# Fitting an antibody to a FeoA-like domain

The target, a ferrous iron transporter FeoA-like domain-containing protein from Planctomycetota, offers a site made largely of loops, where acidic and basic side chains lie among small hydrophobic patches. A binder must cover those patches while compensating any polar group it shields from water.

Target sequence: MNGTGDGTRIPLTQLLRGQRAVIDAESLTTLSEADRGLLRAMGVHESCELKVCKAGAPCIIEVERTRVGLCGSVASKVLVKPCDGCPAA

Starting antibody Fv: VH: EVQLQQSGPELVKPGASVKMSCKASGYNFLRGNMHWVKQKPGQGLEWIGYIFPGSGYTKYNEKFKGKATLTSDKSSSTAYMELSSLASEDSAVYYCARFAMRRGKAYWGQGTLVTVSA VL: NIMMTQSPSSLAVSAGEKVTMSCKSSQSLFFSTLKIHELAWYQQKPGQSPKLLIYWASNRASGVPDRFTGSGSGTDFTLTISSVQAEDLAVYYCHQSHRGHTFGGGTKLEIK

Every structure and every effect on binding described here comes from computation rather than experiment. Numbering runs sequentially along each chain, not by an antibody scheme. Binder residues are marked VH or VL, and unmarked residues are the target's. Each mutant is built on and compared with the baseline, the best design so far.

## 1. VH p.Lys59Asn + VL p.Phe31Asn

VH Lys59, in CDR-H2, lies against Asp6 and Gly7, while VL Phe31, in CDR-L1, covers Val22, Asp24 and Lys81. Once both replacements are introduced, the predicted interaction persists essentially unaltered, and the baseline stays.

VH Asn59 hydrogen-bonds to the backbone from Gly5 to Gly7, but VL Asn31 only grazes Lys81. New polar contacts may offset lost packing.

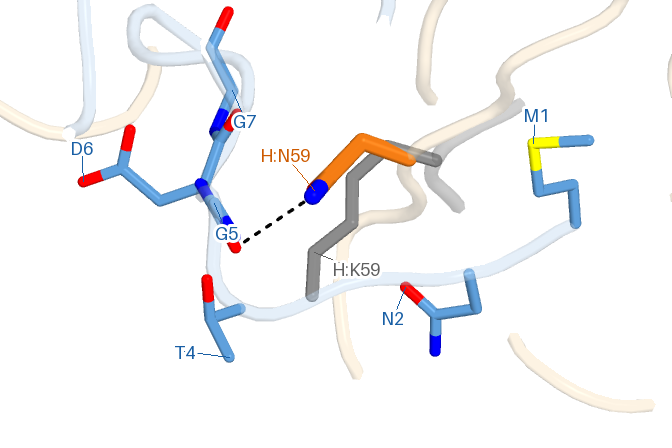
VH p.Lys59Asn near Gly5, Asp6 and Gly7, with the old side chain gray, the new one orange and target residues blue. Each close-up shows one of several predicted models, with close polar atoms joined by dashes; the text counts only contacts that most of the models share.

## 2. VH p.Phe52Ile + VH p.Lys59Ile

VH Phe52, in CDR-H2, rests on Ile10, Gln14 and Gln19, and VH Lys59 on Asp6 and Gly7. The pair renders the binder neither more nor less potent in predicted binding, and is not kept.

VH Ile52 retains only Ile10, VH Ile59 meets Gly5 and Gly7, and hydrogen bonds to Gln14 and Gln19 disappear. The contacts do not explain why these losses cost so little.

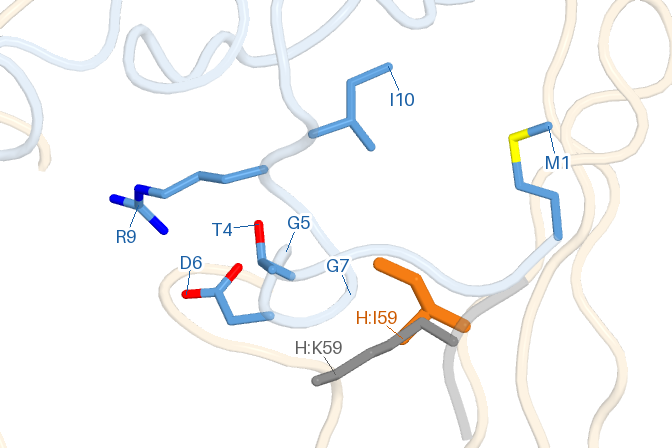
VH p.Lys59Ile beside Gly5, Asp6 and Gly7.

## 3. VH p.Arg31His + VL p.His101Gln

VH Arg31, in CDR-H1, contacts Gln19 and hydrogen-bonds to the Arg17 backbone. VL His101, in CDR-L3, bonds to the Gly7 backbone and touches Thr8. Binding-wise, this mutant is predicted to be about unchanged, so the baseline stands.

VH His31 reaches Leu16 and keeps a main-chain hydrogen bond to Gln19, while VL Gln101 makes little contact. Neither original side chain appears essential.

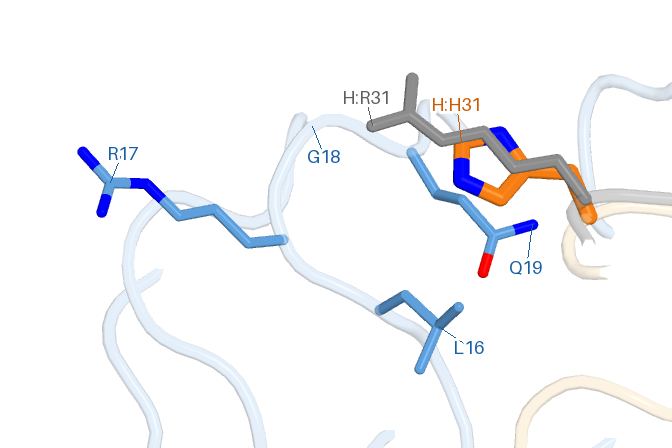
VH p.Arg31His beside Leu16, Arg17 and Gln19.

## 4. VH p.Asn33Ile

VH Asn33, in CDR-H1, only brushes Asp84. The prediction for this replacement is an improvement, and it becomes the baseline.

VH Ile33 nestles against Ile10 and Pro82, and its backbone hydrogen-bonds to Asp84. Nearby, VH Phe52 reaches Leu15 and VH Lys59 pairs with Asp6. The gain probably comes from exchanging an underused amide for a branched hydrocarbon that covers two nonpolar residues.

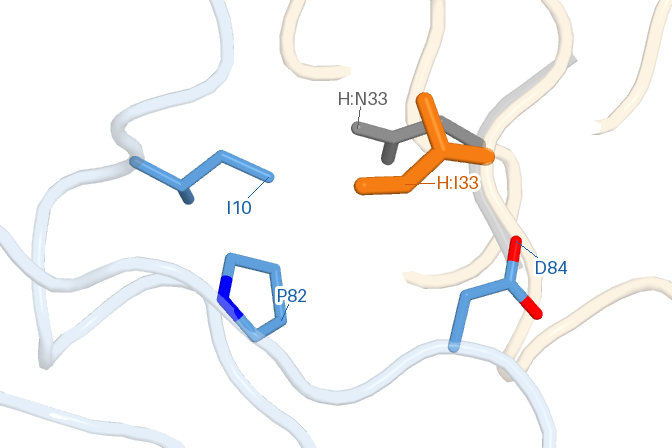
VH p.Asn33Ile with Ile10, Pro82 and Asp84.

## 5. VH p.Tyr57Val

VH Tyr57, in CDR-H2, spreads over Ile10, Pro11 and Gln14. With valine introduced, the modelled interaction holds about steady, and the tyrosine stays.

VH Val57 touches only Gln14, and VH Ile33 shifts from Ile10 to Thr8. The ring's broad contact apparently contributes less than its size suggests.

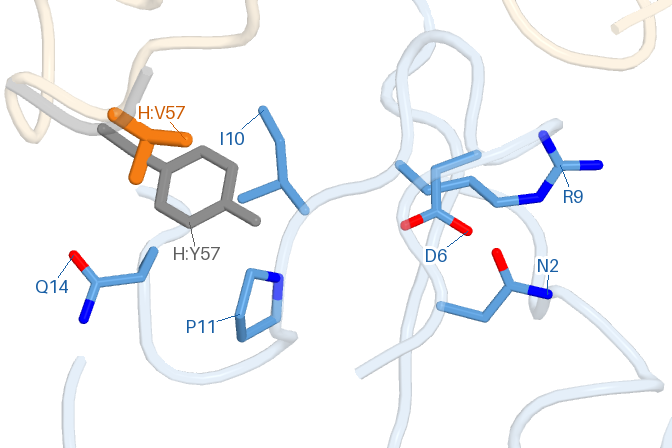
VH p.Tyr57Val near Ile10, Pro11 and Gln14.

## 6. VH p.Ile33Tyr

VH Ile33 sits against Ile10 and Pro82. Tyrosine renders the binder less potent in predicted binding, so isoleucine is retained.

VH Tyr33 keeps both neighbors and adds a hydrogen bond to the Thr8 backbone. However, VH Phe52 loses Leu15 and VH Lys59 loses its salt bridge with Asp6. The larger ring may unsettle its surroundings, suggesting that compact hydrophobic bulk fits best here.

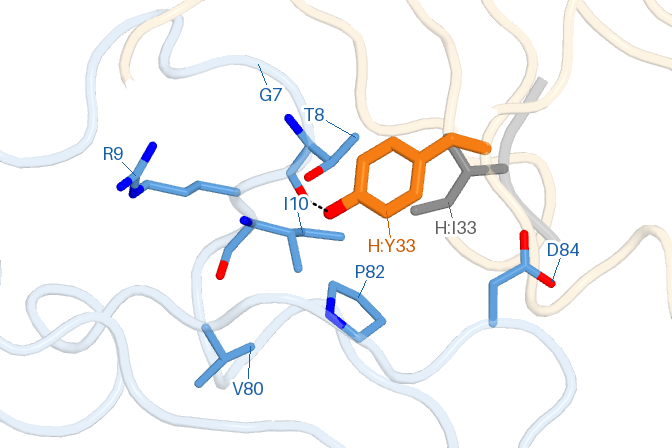
VH p.Ile33Tyr among Thr8, Ile10 and Pro82.

## 7. VH p.Arg31Trp + VH p.His35Arg

VH Arg31 engages Arg17 and Gln19, whereas VH His35, in CDR-H1, scarcely reaches Thr8. Predicted binding is about unchanged for this mutant, which is set aside.

VH Trp31 covers Leu16, Gly18, Gln19 and Ala88, and VH Arg35 forms a salt bridge with Asp84. Contacts with Leu15 and Asp6 are lost elsewhere, perhaps cancelling these gains.

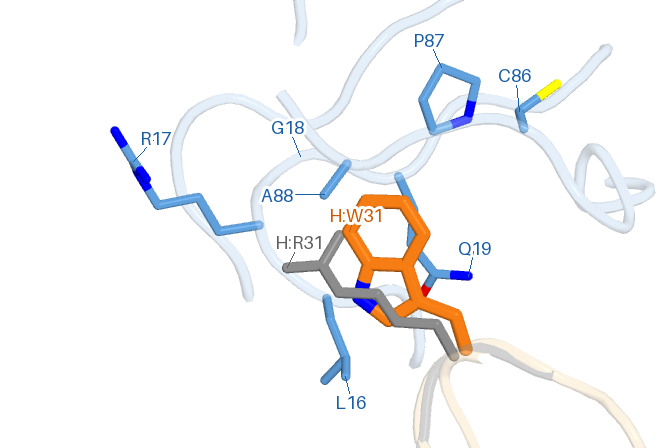
VH p.Arg31Trp near Leu16, Gly18, Gln19 and Ala88.

## 8. VH p.Tyr57Glu + VL p.Phe31Arg

VH Tyr57 lies over Ile10, Pro11 and Gln14, and VL Phe31 over Val22 and Lys81. In summary, the pair is a large predicted setback and is discarded.

No reliable pose emerges, so there are no new contacts to interpret. Both positions have tolerated smaller, uncharged residues. Charge beside nonpolar surface, or arginine beside Lys81, could be the difficulty, but neither replacement is tested alone.

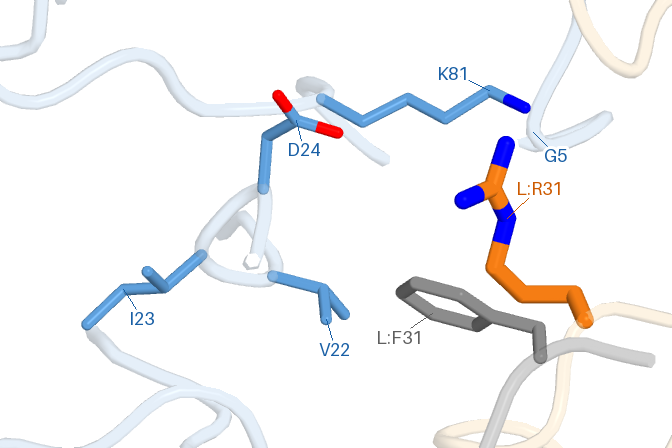
VL p.Phe31Arg with Val22, Asp24 and Lys81.

## 9. VH p.Gly32Asp + VH p.Gly54Asp

VH Gly32, in CDR-H1, is in marginal contact with Asp84, as is VH Gly54, in CDR-H2, with Leu16. Once both aspartates are introduced, the predicted interaction weakens, and the baseline stays.

VH Asp32 bonds to the Gly85 backbone but approaches the like charge of Asp84. VH Asp54 presses on Leu16, and neighboring packing on Ile10, Gln14 and Leu15 is lost. Repulsion and a disturbed CDR-H2 are both plausible causes.

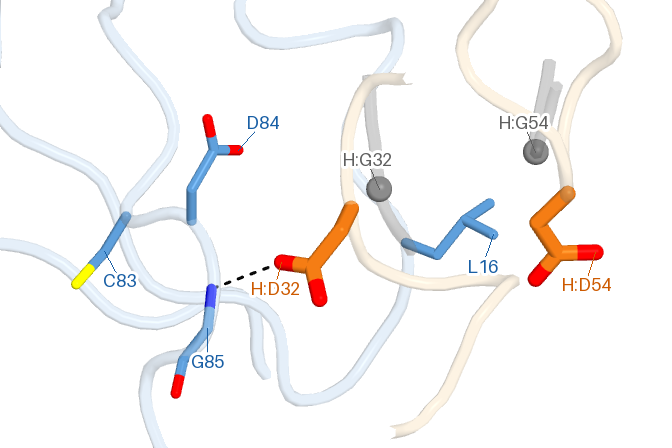
VH p.Gly32Asp + VH p.Gly54Asp near Asp84, Gly85 and Leu16.

## 10. VH p.Gly54Glu + VL p.Arg99Asn

VH Gly54 skims Leu16. VL Arg99, in CDR-L3, forms a salt bridge with Glu26 but sits near the positive Arg9. These replacements render the binder far less potent in predicted binding, and are dropped.

VH Glu54 meets Leu16, and packing on Ile10 and Gln14 again disappears. VL Asn99 touches Asp6, and the salt bridges to Glu26 and Asp6 are gone. Either replacement could contribute.

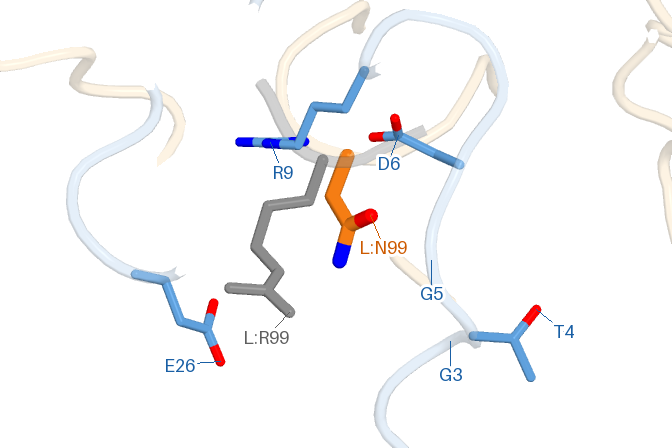
VL p.Arg99Asn near Asp6, Arg9 and Glu26.

## 11. VH p.Gly32Thr + VH p.Gly54Leu

The same two glycines lightly touch Asp84 and Leu16. Binding-wise, this mutant is predicted to be impaired, so the baseline holds.

VH Thr32 adds little. VH Leu54 contacts Leu16, but packing on Ile10, Leu15 and Gln19 is lost. Acidic and nonpolar side chains at VH 54 both accompany losses, so the loop may need glycine's small size or backbone freedom, although that position never changes alone.

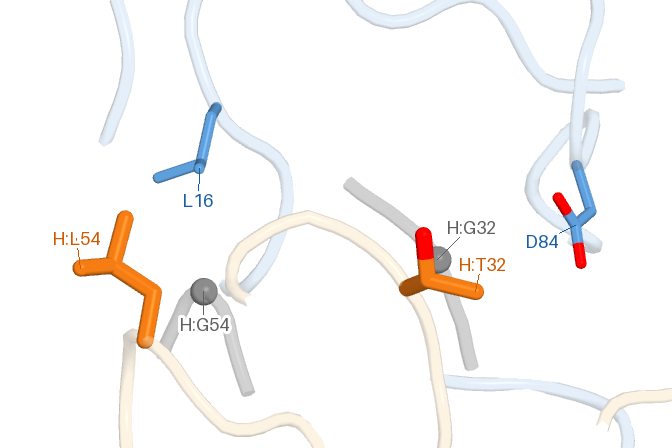
VH p.Gly32Thr + VH p.Gly54Leu beside Asp84 and Leu16.

## 12. VL p.Ser97Leu

VL Ser97, in CDR-L3, makes only glancing contact with Thr8 and Lys81. The computed verdict is a neutral change, which is not carried forward.

VL Leu97 hardly reaches Gly7 and Lys81, so the added hydrocarbon seems to find little to cover.

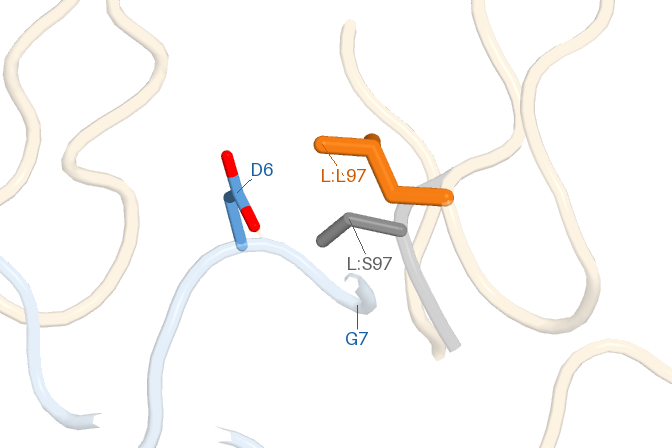
VL p.Ser97Leu near Asp6 and Gly7.

## 13. VL p.Glu38Asp

VL Glu38, in CDR-L1, forms a salt bridge with Lys81. Once aspartate is introduced, the predicted interaction remains much the same, and glutamate stays.

VL Asp38 preserves the bridge, probably because the flexible lysine can accommodate a shorter partner.

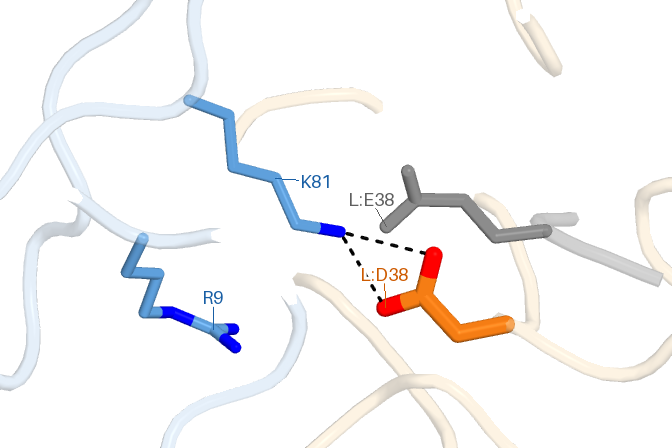
VL p.Glu38Asp with Arg9 and Lys81.

## 14. VH p.Gly32Ser + VH p.Arg102Phe

VH Gly32 borders Asp84, while VH Arg102, in CDR-H3, pairs with Glu49 and touches Cys83. Together the replacements render the binder more potent in predicted binding, and this mutant becomes the baseline.

VH Ser32 hydrogen-bonds to Asp84, and VH Phe102 gives up the salt bridge to cover Val22, Cys83 and Cys86. A small hydroxyl suits a carboxylate, and a ring suits this nonpolar patch. Either or both may explain the gain.

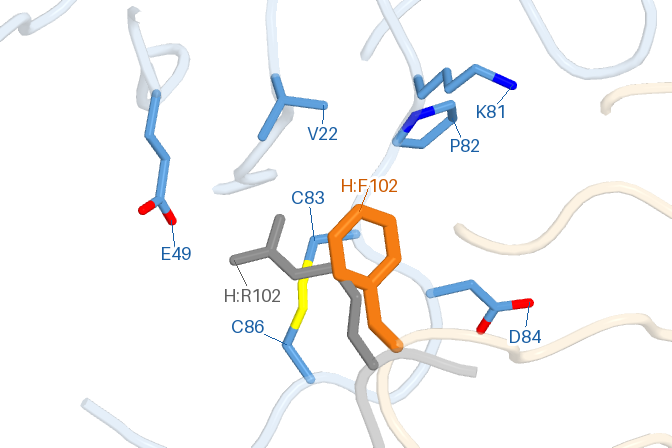
VH p.Arg102Phe near Val22, Glu49, Cys83 and Cys86.

## 15. VL p.Thr33Ser + VL p.Arg99Ser

VL Thr33, in CDR-L1, bonds to the backbones of Ile23 and Glu46 and touches Ser47. VL Arg99 now pairs with Asp24 and Glu26, still close to Arg9. Modelled binding is about unchanged, and neither replacement is kept.

VL Ser33 bonds to the Ile23 and Ala25 backbones, while VL Ser99 just brushes Arg9. Relief of repulsion may balance the two lost salt bridges.

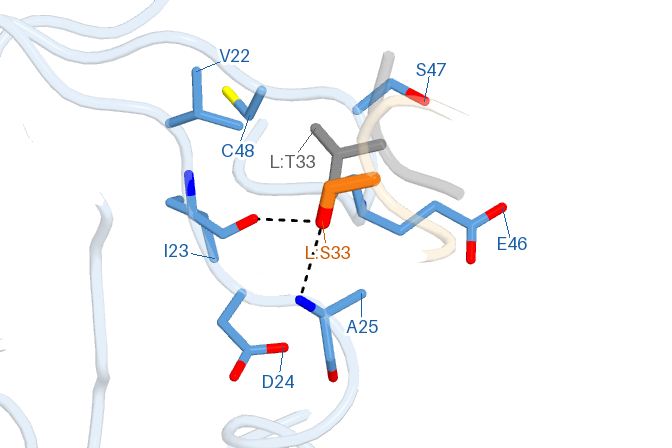
VL p.Thr33Ser near Ile23, Ala25, Glu46 and Ser47.

## 16. VL p.Ser97Thr + VL p.Arg99Pro

In the current baseline, VL Ser97 hydrogen-bonds to Lys81 through its backbone, and VL Arg99 lies among Arg9, Asp24 and Glu26. The pair is a predicted improvement and becomes the baseline.

VL Thr97 makes little contact, but the VL Pro99 backbone hydrogen-bonds to Arg9, and VL His98 engages Lys81. Removing arginine does not suffice in the asparagine and serine mutants, so proline may also help by stiffening CDR-L3. Its effect cannot be separated from the threonine's.

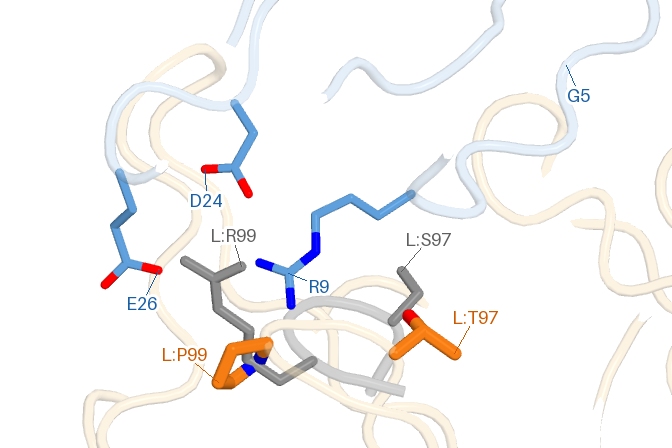
VL p.Ser97Thr + VL p.Arg99Pro near Arg9, Asp24 and Glu26.

## The resulting design

Mutant 16 is the best overall, with a confidently modelled interface and far better predicted binding than the start. It carries VH p.Gly32Ser + VH p.Asn33Ile + VH p.Arg102Phe + VL p.Ser97Thr + VL p.Arg99Pro.

Final sequence: VH: EVQLQQSGPELVKPGASVKMSCKASGYNFLRSIMHWVKQKPGQGLEWIGYIFPGSGYTKYNEKFKGKATLTSDKSSSTAYMELSSLASEDSAVYYCARFAMFRGKAYWGQGTLVTVSA VL: NIMMTQSPSSLAVSAGEKVTMSCKSSQSLFFSTLKIHELAWYQQKPGQSPKLLIYWASNRASGVPDRFTGSGSGTDFTLTISSVQAEDLAVYYCHQTHPGHTFGGGTKLEIK

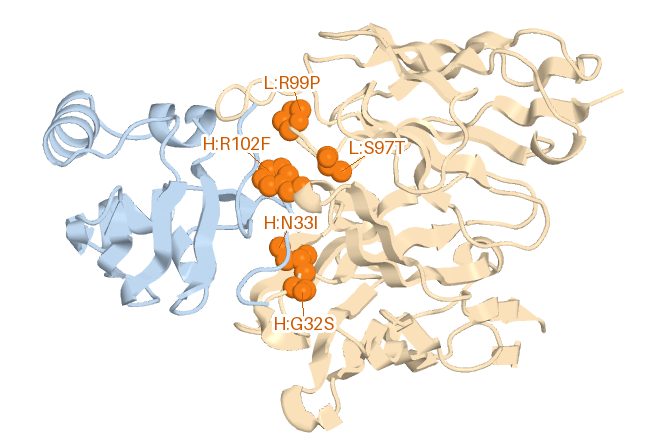
The final complex, with the target pale blue, the binder pale orange and side chains that differ from the start as orange spheres.

Some contacts shift in this final model. VH Ser32 rests on Thr4, VH Ile33 packs against Thr8 and Ile10, and CDR-H3 engages the target's N-terminal segment. Individual bonds therefore deserve less trust than the general chemistry.

## What this target wants

The predictions favor nonpolar cover on two patches. Around Ile10, they favor a compact, branched side chain at VH 33, where isoleucine alone beats both asparagine and tyrosine. Around Val22 and Cys83, they favor phenylalanine at VH 102, tested together with serine at VH 32. The rings at VH 52, VH 57 and VL 31 extend this cover, though smaller, uncharged residues are tolerated.

Among the polar contacts, the models retain an acid of either length at VL 38 for Lys81, and a hydroxyl at VL 33 for the Ile23 backbone. Near Arg9, they favor proline at VL 99, paired with threonine at VL 97.

The predictions argue against tyrosine at VH 33. Less certainly, because these changes come in pairs, they disfavor replacing VH Gly54, placing an acid at VH 32 beside Asp84, and putting charges at VH 57 and VL 31.